# An antibody Fv against a DUF721 domain

The surface covered by this antibody was mostly helical, with aromatic and aliphatic side chains lying among polar and charged ones. It belonged to a DUF721 domain-containing protein from a Saprospiraceae bacterium.

Target sequence: MRDHESKLKDLLKNFSEQGHLKGKLLNKRIEIIWKERYQSIAVYTTKVQFKDGQLAVWVSSAPLRYELNLKKVQIILQLNEALKENLIVRLDIR

Starting Fv: VH: EVQLLESGGGLVQPGGSLRLSCAASGFTFSSYTMSWVRQAPGKGLEWVSAISGSGGSTYYADSVKGRFTISRDNSKNTLYLQMNSLRAEDTAVYYCARGLKTDPGALGLWGRGTLVTVSS VL: QSVLTQPPSVSAAPGQKVTISCSGSSSDSQLLLVSWYQQLPGTAPKLLIYDRGKRASGIPDRFSGSKSGTSATLGITGLQTGDEADYYCGTLYLFSPGPVFGGGTKLTVL

This is the structural model for those sequences.
């Protein structure tokens, strides 16, 4: 009884850890694609973070943030095309 | 005093190599994105390459990608440009420039330039 | 690749105002950021304007900049003979590999 419960708990923990690692790899892949596709603005990019369909990108220039926010839909489509998957639902330029 | 000083320009044959240096002084070098910008005689400005403050990210114009390598040594406050497979079209004054902290593409500090001539 | 167009020259008398235009290409002509540089004869370029028209340190307020989506303008009022120089705009395009400079404008003060 206790041994079966302990085994189940370990199995669920391993699944959670696999999901966490996959999330970290996806975040890194999206960051790489961002920097490769948008090289002219990559020098202004200070942080890239992806979680639960929301991509957040920190940009050091306020006027550049304004201009990029006007192009969110285009950017989402292009990034999802590069990912070959519709993972990004929302883009937030900070 | 805040300064950038380029060196290493000179005459080189097509297909040759040359290494430019830019000595920085008077500011925290590692905090700034640095760029190389060139100007052919009698012509306009052309951005060549940029490197992040840490040196972790490098960027190149299409005209030099694969031939030029930007690097920095933050312990020596020095920016470098290794230029290989030089062509006549690379003949220019090469400027070292520092980007603004929040707007790295706005080049707020420039050196005096160093001339590179590629001629047979 | 991406082109940033300036008039080759402009001229005006001392004390007058001049504007210098900077226009993107028709393919992707949105200028994300614009900066302006002055290059006096025989010297390195100097930053005049960046951001949303901010003047760089030490630049007098007779220099001004503005931008609308596909173009930008440098304005210089109270022209002085020492303003005679080449002027360059620089911009970011979304799809270019890095900053793009205009071809330059020679300002003559008559």
């Amino acid at each position: 009884m206790r041994d079966h419960e302990s085994k189940l708990k370990d199995l669920l923990k391993n699944f959670s850890e696999q999901g966490h690692l996959k999330g970290k790899l996806l975040n890194k892949r999206i960051e790489i694609i961002w920097k490769e596709r948008y090289q002219s603005i990559a020098v202004y990019t200070t942080k890239v973070q992806f979680k639960d369909g929301q991509l957040a990108v920190w940009v050091s220039s306020a006027p550049l943030r304004y201009e990029l926010n006007l192009k969110k839909v285009q950017i989402i489509l292009q990034l999802n095309e590069a990912l070959k998957e519709n993972l990004i639902v929302r883009l937030d330029i900070r | 005093e805040v300064q950038l000083l380029e060196s290493g320009g000179g005459l080189v044959q097509p297909g040759g190599s040359l290494r430019l240096s830019c000595a920085a002084s008077g500011f925290t070098f590692s905090s700034y994105t640095m760029s190389w910008v060139r100007q052919a005689p009698g012509k306009g400005l052309e951005w060549v390459s940029a490197i992040s403050g840490s040196g972790g990210s490098t960027y190149y114009a299409d005209s030099v990608k694969g031939r030029f390598t930007i690097s920095r040594d933050n312990s020596k406050n020095t920016l470098y440009l290794q230029m290989n497979s030089l062509r006549a079209e690379d003949t220019a004054v090469y400027y070292c420039a520092r980007g603004l902290k929040t707007d790295p593409g706005a080049l707020g500090l420039w050196g005096r330039g160093t001339l590179v001539t590629v001629s047979s | 690749q991406s082109v940033l167009t300036q008039p080759p020259s402009v001229s005006a008398a001392p004390g007058q105002k001049v504007t210098i235009s900077c226009s993107g290409s028709s393919s992707d002509s949105q200028l994300l950021l614009v900066s302006w540089y002055q290059q006096l004869p025989g010297t390195a370029p100097k930053l005049l304007i960046y951001d949303r028209g901010k003047r760089a340190s030490g630049i007098p307020d007779r220099f001004s900049g503005s931008k609308s989506g596909t173009s930008a303008t440098l304005g210089i009022t109270g022209l002085q003979t020492g303003d005679e120089a080449d002027y360059y705009c620089g911009t970011l395009y979304l799809f270019s590999p890095g900053p793009v400079f205009g071809g330059g404008t020679k300002l003559t003060v008559l």

Residues are numbered sequentially along each chain, not by an antibody convention. All structures and binding effects here were model predictions, and experiments might show something different.

At the start, the heavy chain lay against target Ala42, Val43 and Tyr44, while the light chain reached across Tyr38 to Tyr44 and Pro63 to Gln78. Each variant was compared with its parent, the best design up to that point.

## Around target Val43 and Tyr44

Light-chain L33F was predicted to impair binding. Leu33, in CDR1, had nestled against target Tyr44, Pro63 and Leu64, but with phenylalanine the complex could not be modelled reliably. The edit kept the position hydrophobic, so the rigid, larger ring may have been the wrong shape for this space.

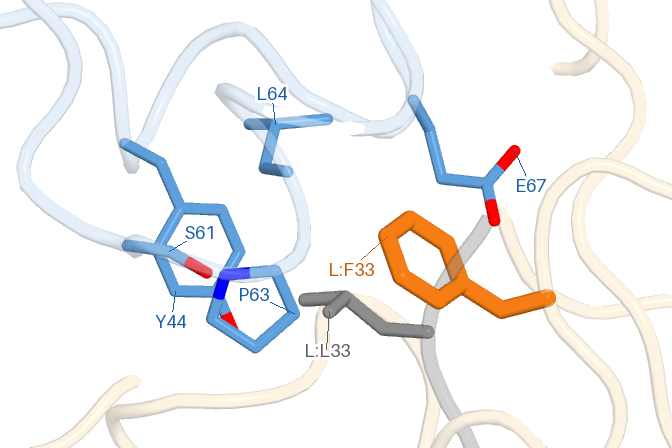
Light-chain L33F near target Tyr44, Pro63 and Leu64, with the old side chain gray, the new one orange and target residues blue. Only one of the repeated predictions is pictured each time, with dashes for its possible hydrogen bonds; some don't hold up in repeat predictions, and the text doesn't count them.

Heavy-chain Y59D also reduced predicted binding. The CDR2 tyrosine had covered target Ala42 and Val43, and the aspartate variant yielded no dependable binding arrangement. A short, charged side chain was probably a poor substitute for an aromatic ring over these nonpolar residues.

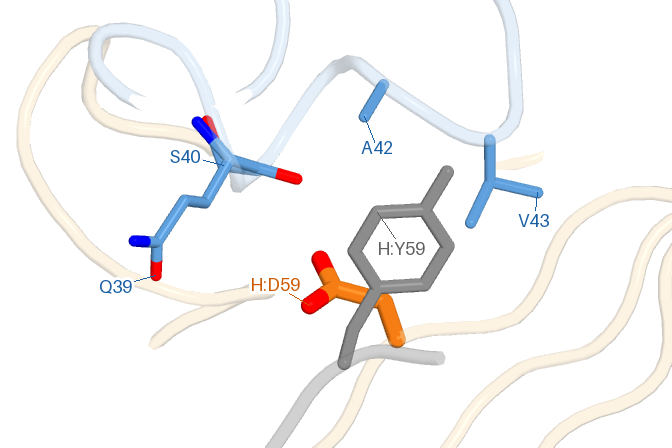
Heavy-chain Y59D beside target Ala42 and Val43.

Heavy-chain A106F scored below the parent. Ala106, in CDR3, had only grazed target Tyr44, and phenylalanine did no more. Meanwhile, heavy-chain Asp103 exchanged its hydrogen bond to target Tyr44 for one to Ser61, suggesting that the added bulk disturbed the loop without supplying useful contact.

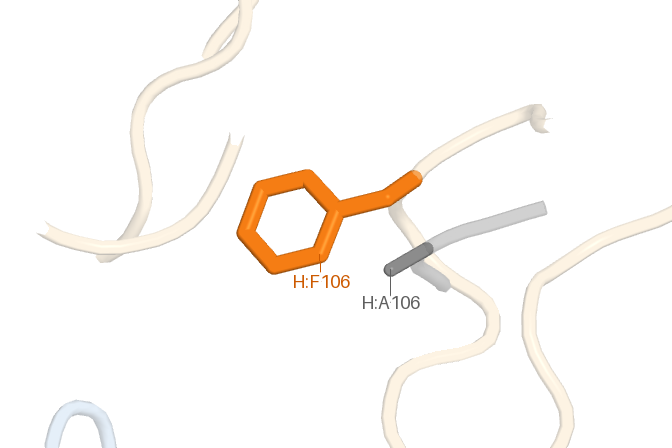
Heavy-chain A106F, with no target residue near enough to be drawn.

Light-chain L92V was predicted to destabilize the complex. Leu92, in CDR3, had rested against target Tyr44. Valine is shorter by a carbon and may have filled the space less well, although the modelled complex was too uncertain to show its contacts.

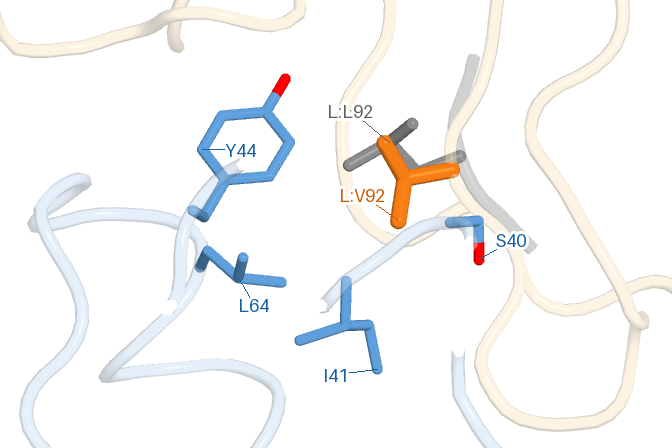
Light-chain L92V among target Ser40, Ile41, Tyr44 and Leu64.

## Light-chain CDR3

With light-chain F95T, predicted binding was improved. Phe95 had lain against target Tyr38 and Gln78, whereas threonine merely brushed Arg37 and Tyr38. However, neighboring light-chain Leu94 gained contact with target Ile75. Removing the ring may have let the loop settle so that the leucine reached this hydrophobic partner. This variant became the parent.

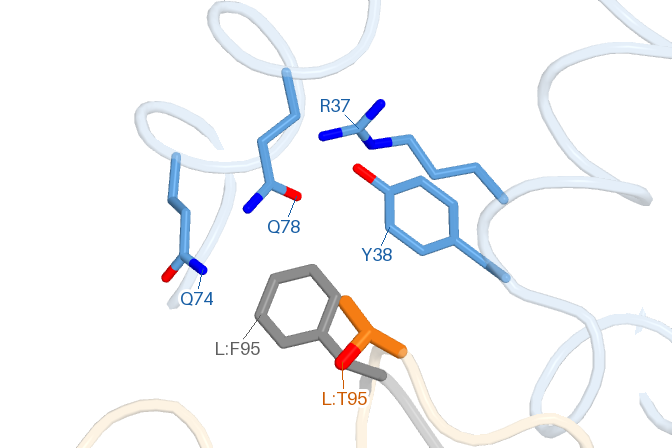
Light-chain F95T near target Arg37, Tyr38 and Gln78.

Light-chain L92V, now on the Thr95 background, was again predicted to be harmful. Where leucine had contacted target Tyr44, valine touched Ser40, Ile41 and Tyr44. Light-chain Arg52 left target Pro63 and formed a salt bridge with Glu67, and heavy-chain Lys65 gained a hydrogen bond to target Gln39. These contacts did not explain the decline, though they hinted at a shift across the interface.

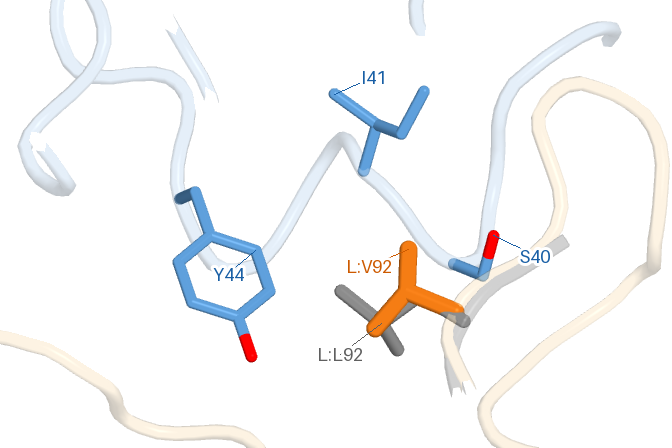
Light-chain L92V beside target Ser40, Ile41 and Tyr44.

Predicted binding was reduced by light-chain Y93V. Tyr93 had hydrogen-bonded to target Ser40 through its backbone, while valine kept no consistent contact. Light-chain Pro97 instead gained a backbone-to-backbone hydrogen bond with that serine. Valine branches close to the main chain, which may have favored a less suitable loop conformation.

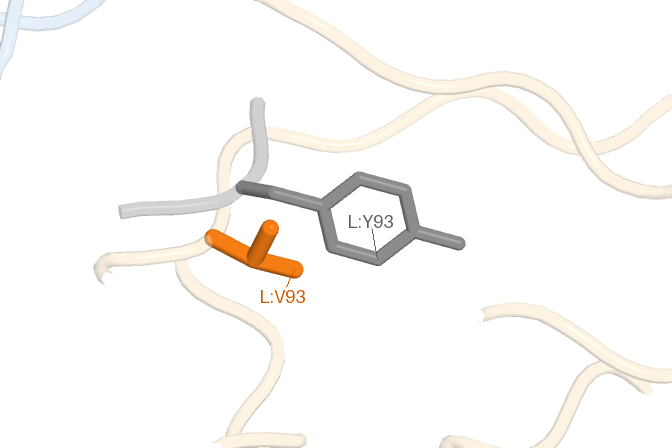
Light-chain Y93V, with no target residue within drawing range.

## Heavy-chain CDR3 and light-chain CDR1

Heavy-chain G105W was predicted to stabilize the complex. Gly105 had offered only a backbone hydrogen bond to target Tyr44. Tryptophan spread over Ser40, Val43 and Tyr44 and hydrogen-bonded to the Ser40 backbone. The indole probably suited this patch because it combines a broad nonpolar face with a hydrogen-bond donor.

The light chain adjusted too. Asp28 formed a salt bridge with target Lys71, Leu94 replaced Leu32 against that lysine, and Thr95 settled onto target Tyr38. Leu92 drew back from target Tyr44, and Tyr93 lost its bond to target Ser40. The edit was carried forward alongside light-chain F95T.

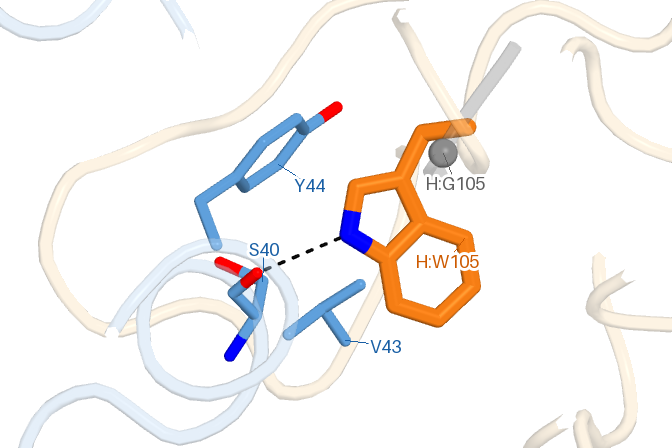
Heavy-chain G105W with target Ser40, Val43 and Tyr44.

Light-chain L31G left predicted binding essentially unchanged. Both leucine and glycine only skimmed target Glu67. Light-chain Leu32 gained contact with target Leu68 and Lys71, and Tyr93 recovered its bond to target Ser40, while light-chain Asp28 and Gln30 lost interactions with target Lys71 or Glu67. These changes may have balanced out, and the parent was retained.

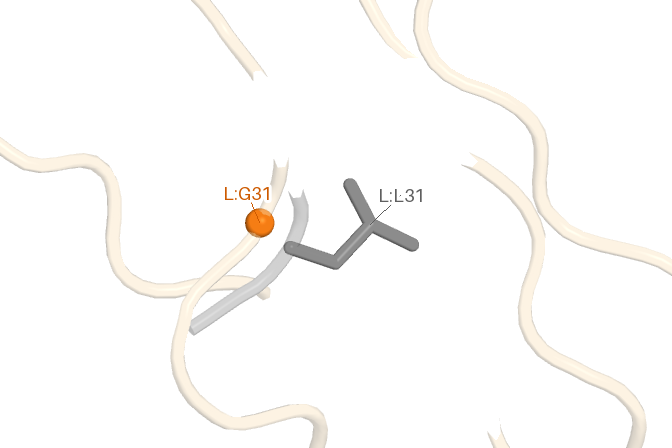
Light-chain L31G, with no target residue close enough to appear.

Heavy-chain W105D scored below the parent. Aspartate touched target Tyr44 and hydrogen-bonded to it through both backbone and side chain, but gave up tryptophan's coverage of Ser40 and Val43. Despite some gains elsewhere, light-chain Leu32 lost target Ile41 and Glu67, and Leu94 lost target Ile75. As the glycine comparison had suggested, broad coverage seemed to matter more here than hydrogen bonding to Tyr44.

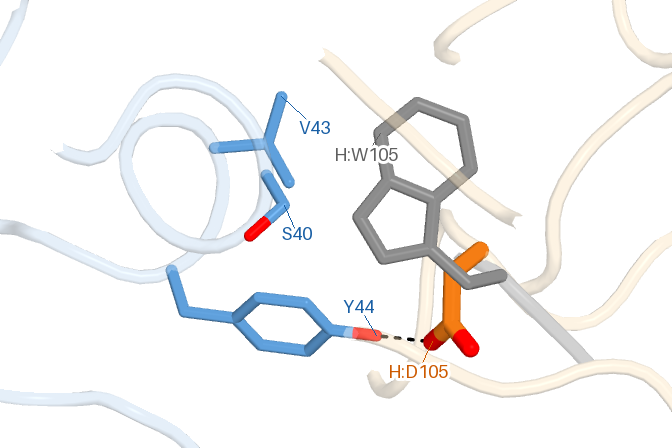
Heavy-chain W105D next to target Ser40, Val43 and Tyr44.

## Light-chain CDR3 and CDR2

Light-chain L92P was predicted to impair binding. In this parent, Leu92 lightly touched target Ser40 and Tyr44, and proline kept only the faint Ser40 contact. Some contacts formed elsewhere, but light-chain Asp28 lost its salt bridge to target Lys71, and Gln30 and Leu32 lost interactions with target Glu67. Proline's short reach and constrained backbone may both have counted against it.

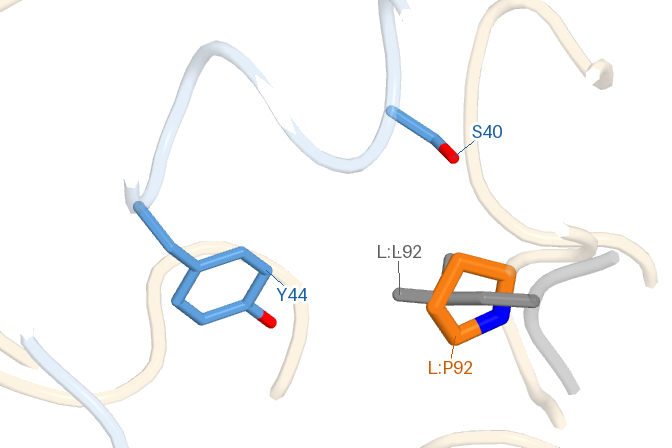
Light-chain L92P near target Ser40 and Tyr44.

Light-chain Y93E was predicted to be harmless, scoring about level with the parent. Tyr93 had by now only fleeting contact with target Ser40, and glutamate restored the backbone hydrogen bond. Light-chain Ser96 also bonded to that serine, but Asp28 and Leu94 lost target Lys71, among other exchanges. Together with the valine variant, this suggested that backbone placement mattered more than an aromatic ring. The edit was not kept.

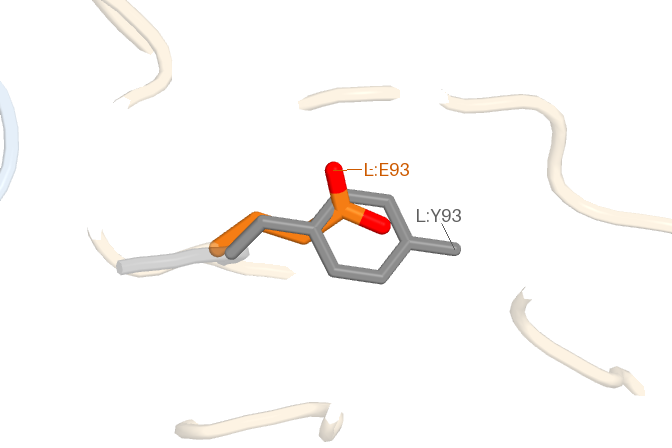
Light-chain Y93E, with no target residue near enough to be shown.

Light-chain L92I was predicted to improve binding. Isoleucine sat firmly against target Ser40, which leucine had only grazed. Heavy-chain Trp105 gained a backbone hydrogen bond to target Tyr44, and light-chain Tyr93 and Ser96 gained backbone hydrogen bonds to target Ser40, although the light-chain Asp28 salt bridge was lost. Branching alone was an unlikely explanation, since valine had fared poorly in earlier parents. Keeping leucine's volume in a different shape may have seated both CDR3 loops better. This became the new parent.

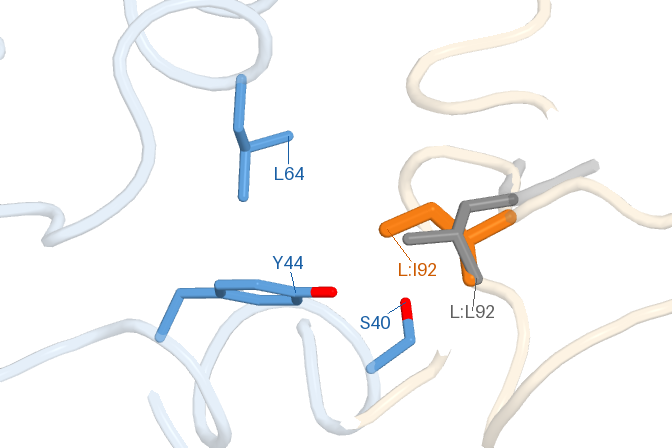
Light-chain L92I among target Ser40, Tyr44 and Leu64.

Light-chain I92Q reduced predicted binding. Glutamine kept the contact with target Ser40 and added a hydrogen bond to Tyr44. Heavy-chain Asp103 also engaged that tyrosine, while Trp105 lost its backbone bond to it. The new polar interactions apparently could not compensate for replacing a well-fitted hydrocarbon side chain.

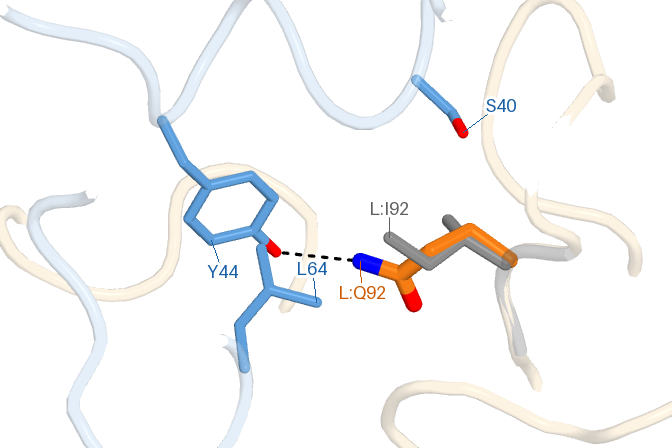
Light-chain I92Q beside target Ser40, Tyr44 and Leu64.

With light-chain D51Y, predicted binding was about the same. Aspartate and tyrosine both leaned against target Pro63, so the larger CDR2 side chain found no new partner. Light-chain Asp28 regained its salt bridge to target Lys71 without evident benefit, and the parent stayed.

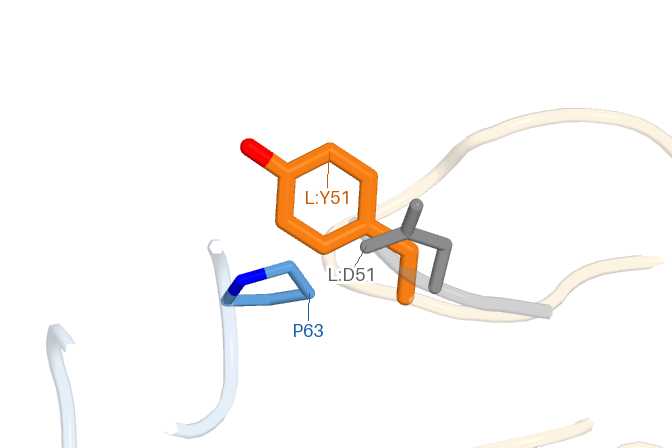
Light-chain D51Y next to target Pro63.

## The whole interface

The best design combined light-chain F95T+L92I with heavy-chain G105W. Its predicted binding was far better than that of the starting Fv, and its interface was modelled with confidence.

Final Fv: VH: EVQLLESGGGLVQPGGSLRLSCAASGFTFSSYTMSWVRQAPGKGLEWVSAISGSGGSTYYADSVKGRFTISRDNSKNTLYLQMNSLRAEDTAVYYCARGLKTDPWALGLWGRGTLVTVSS VL: QSVLTQPPSVSAAPGQKVTISCSGSSSDSQLLLVSWYQQLPGTAPKLLIYDRGKRASGIPDRFSGSKSGTSATLGITGLQTGDEADYYCGTIYLTSPGPVFGGGTKLTVL

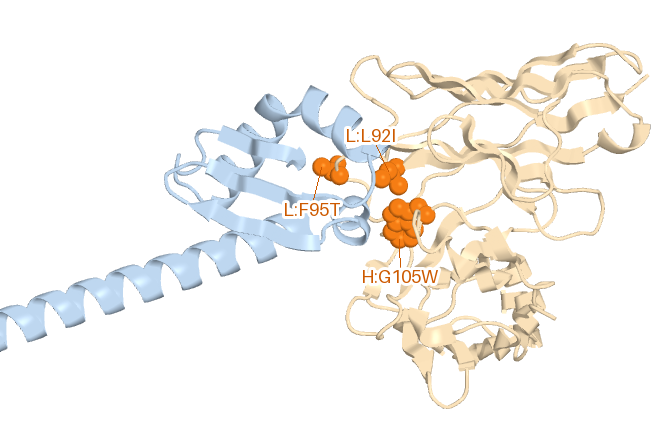
The final complex, with the target pale blue, the binder pale orange and side chains that differ from the start as orange spheres.

The predictions favored broad, largely nonpolar coverage of target Ser40, Val43 and Tyr44. Tryptophan at heavy-chain position 105 supplied it, joined by heavy-chain Pro104 and the aromatic Tyr59. In the light chain, they favored isoleucine at 92 against target Ser40, and leucine over phenylalanine at 33 against target Tyr44, Pro63 and Leu64. Threonine was preferred to phenylalanine at light-chain 95, with Leu94 reaching target Ile75.

The backbones of light-chain residues 93 and 96 bonded to target Ser40, and light-chain Gln30, Leu32 and Lys67 engaged target Glu67. Light-chain positions 31 and 51 tolerated the edits tried, and the light-chain Asp28 salt bridge appeared dispensable.

The predictions argued against aspartate at heavy-chain 59 or 105, a bulky ring at heavy-chain 106, valine at light-chain 93, and shorter or polar side chains at light-chain 92. Overall, they favored a close fit around target Ser40 to Tyr44 over extra side-chain hydrogen bonds to Tyr44.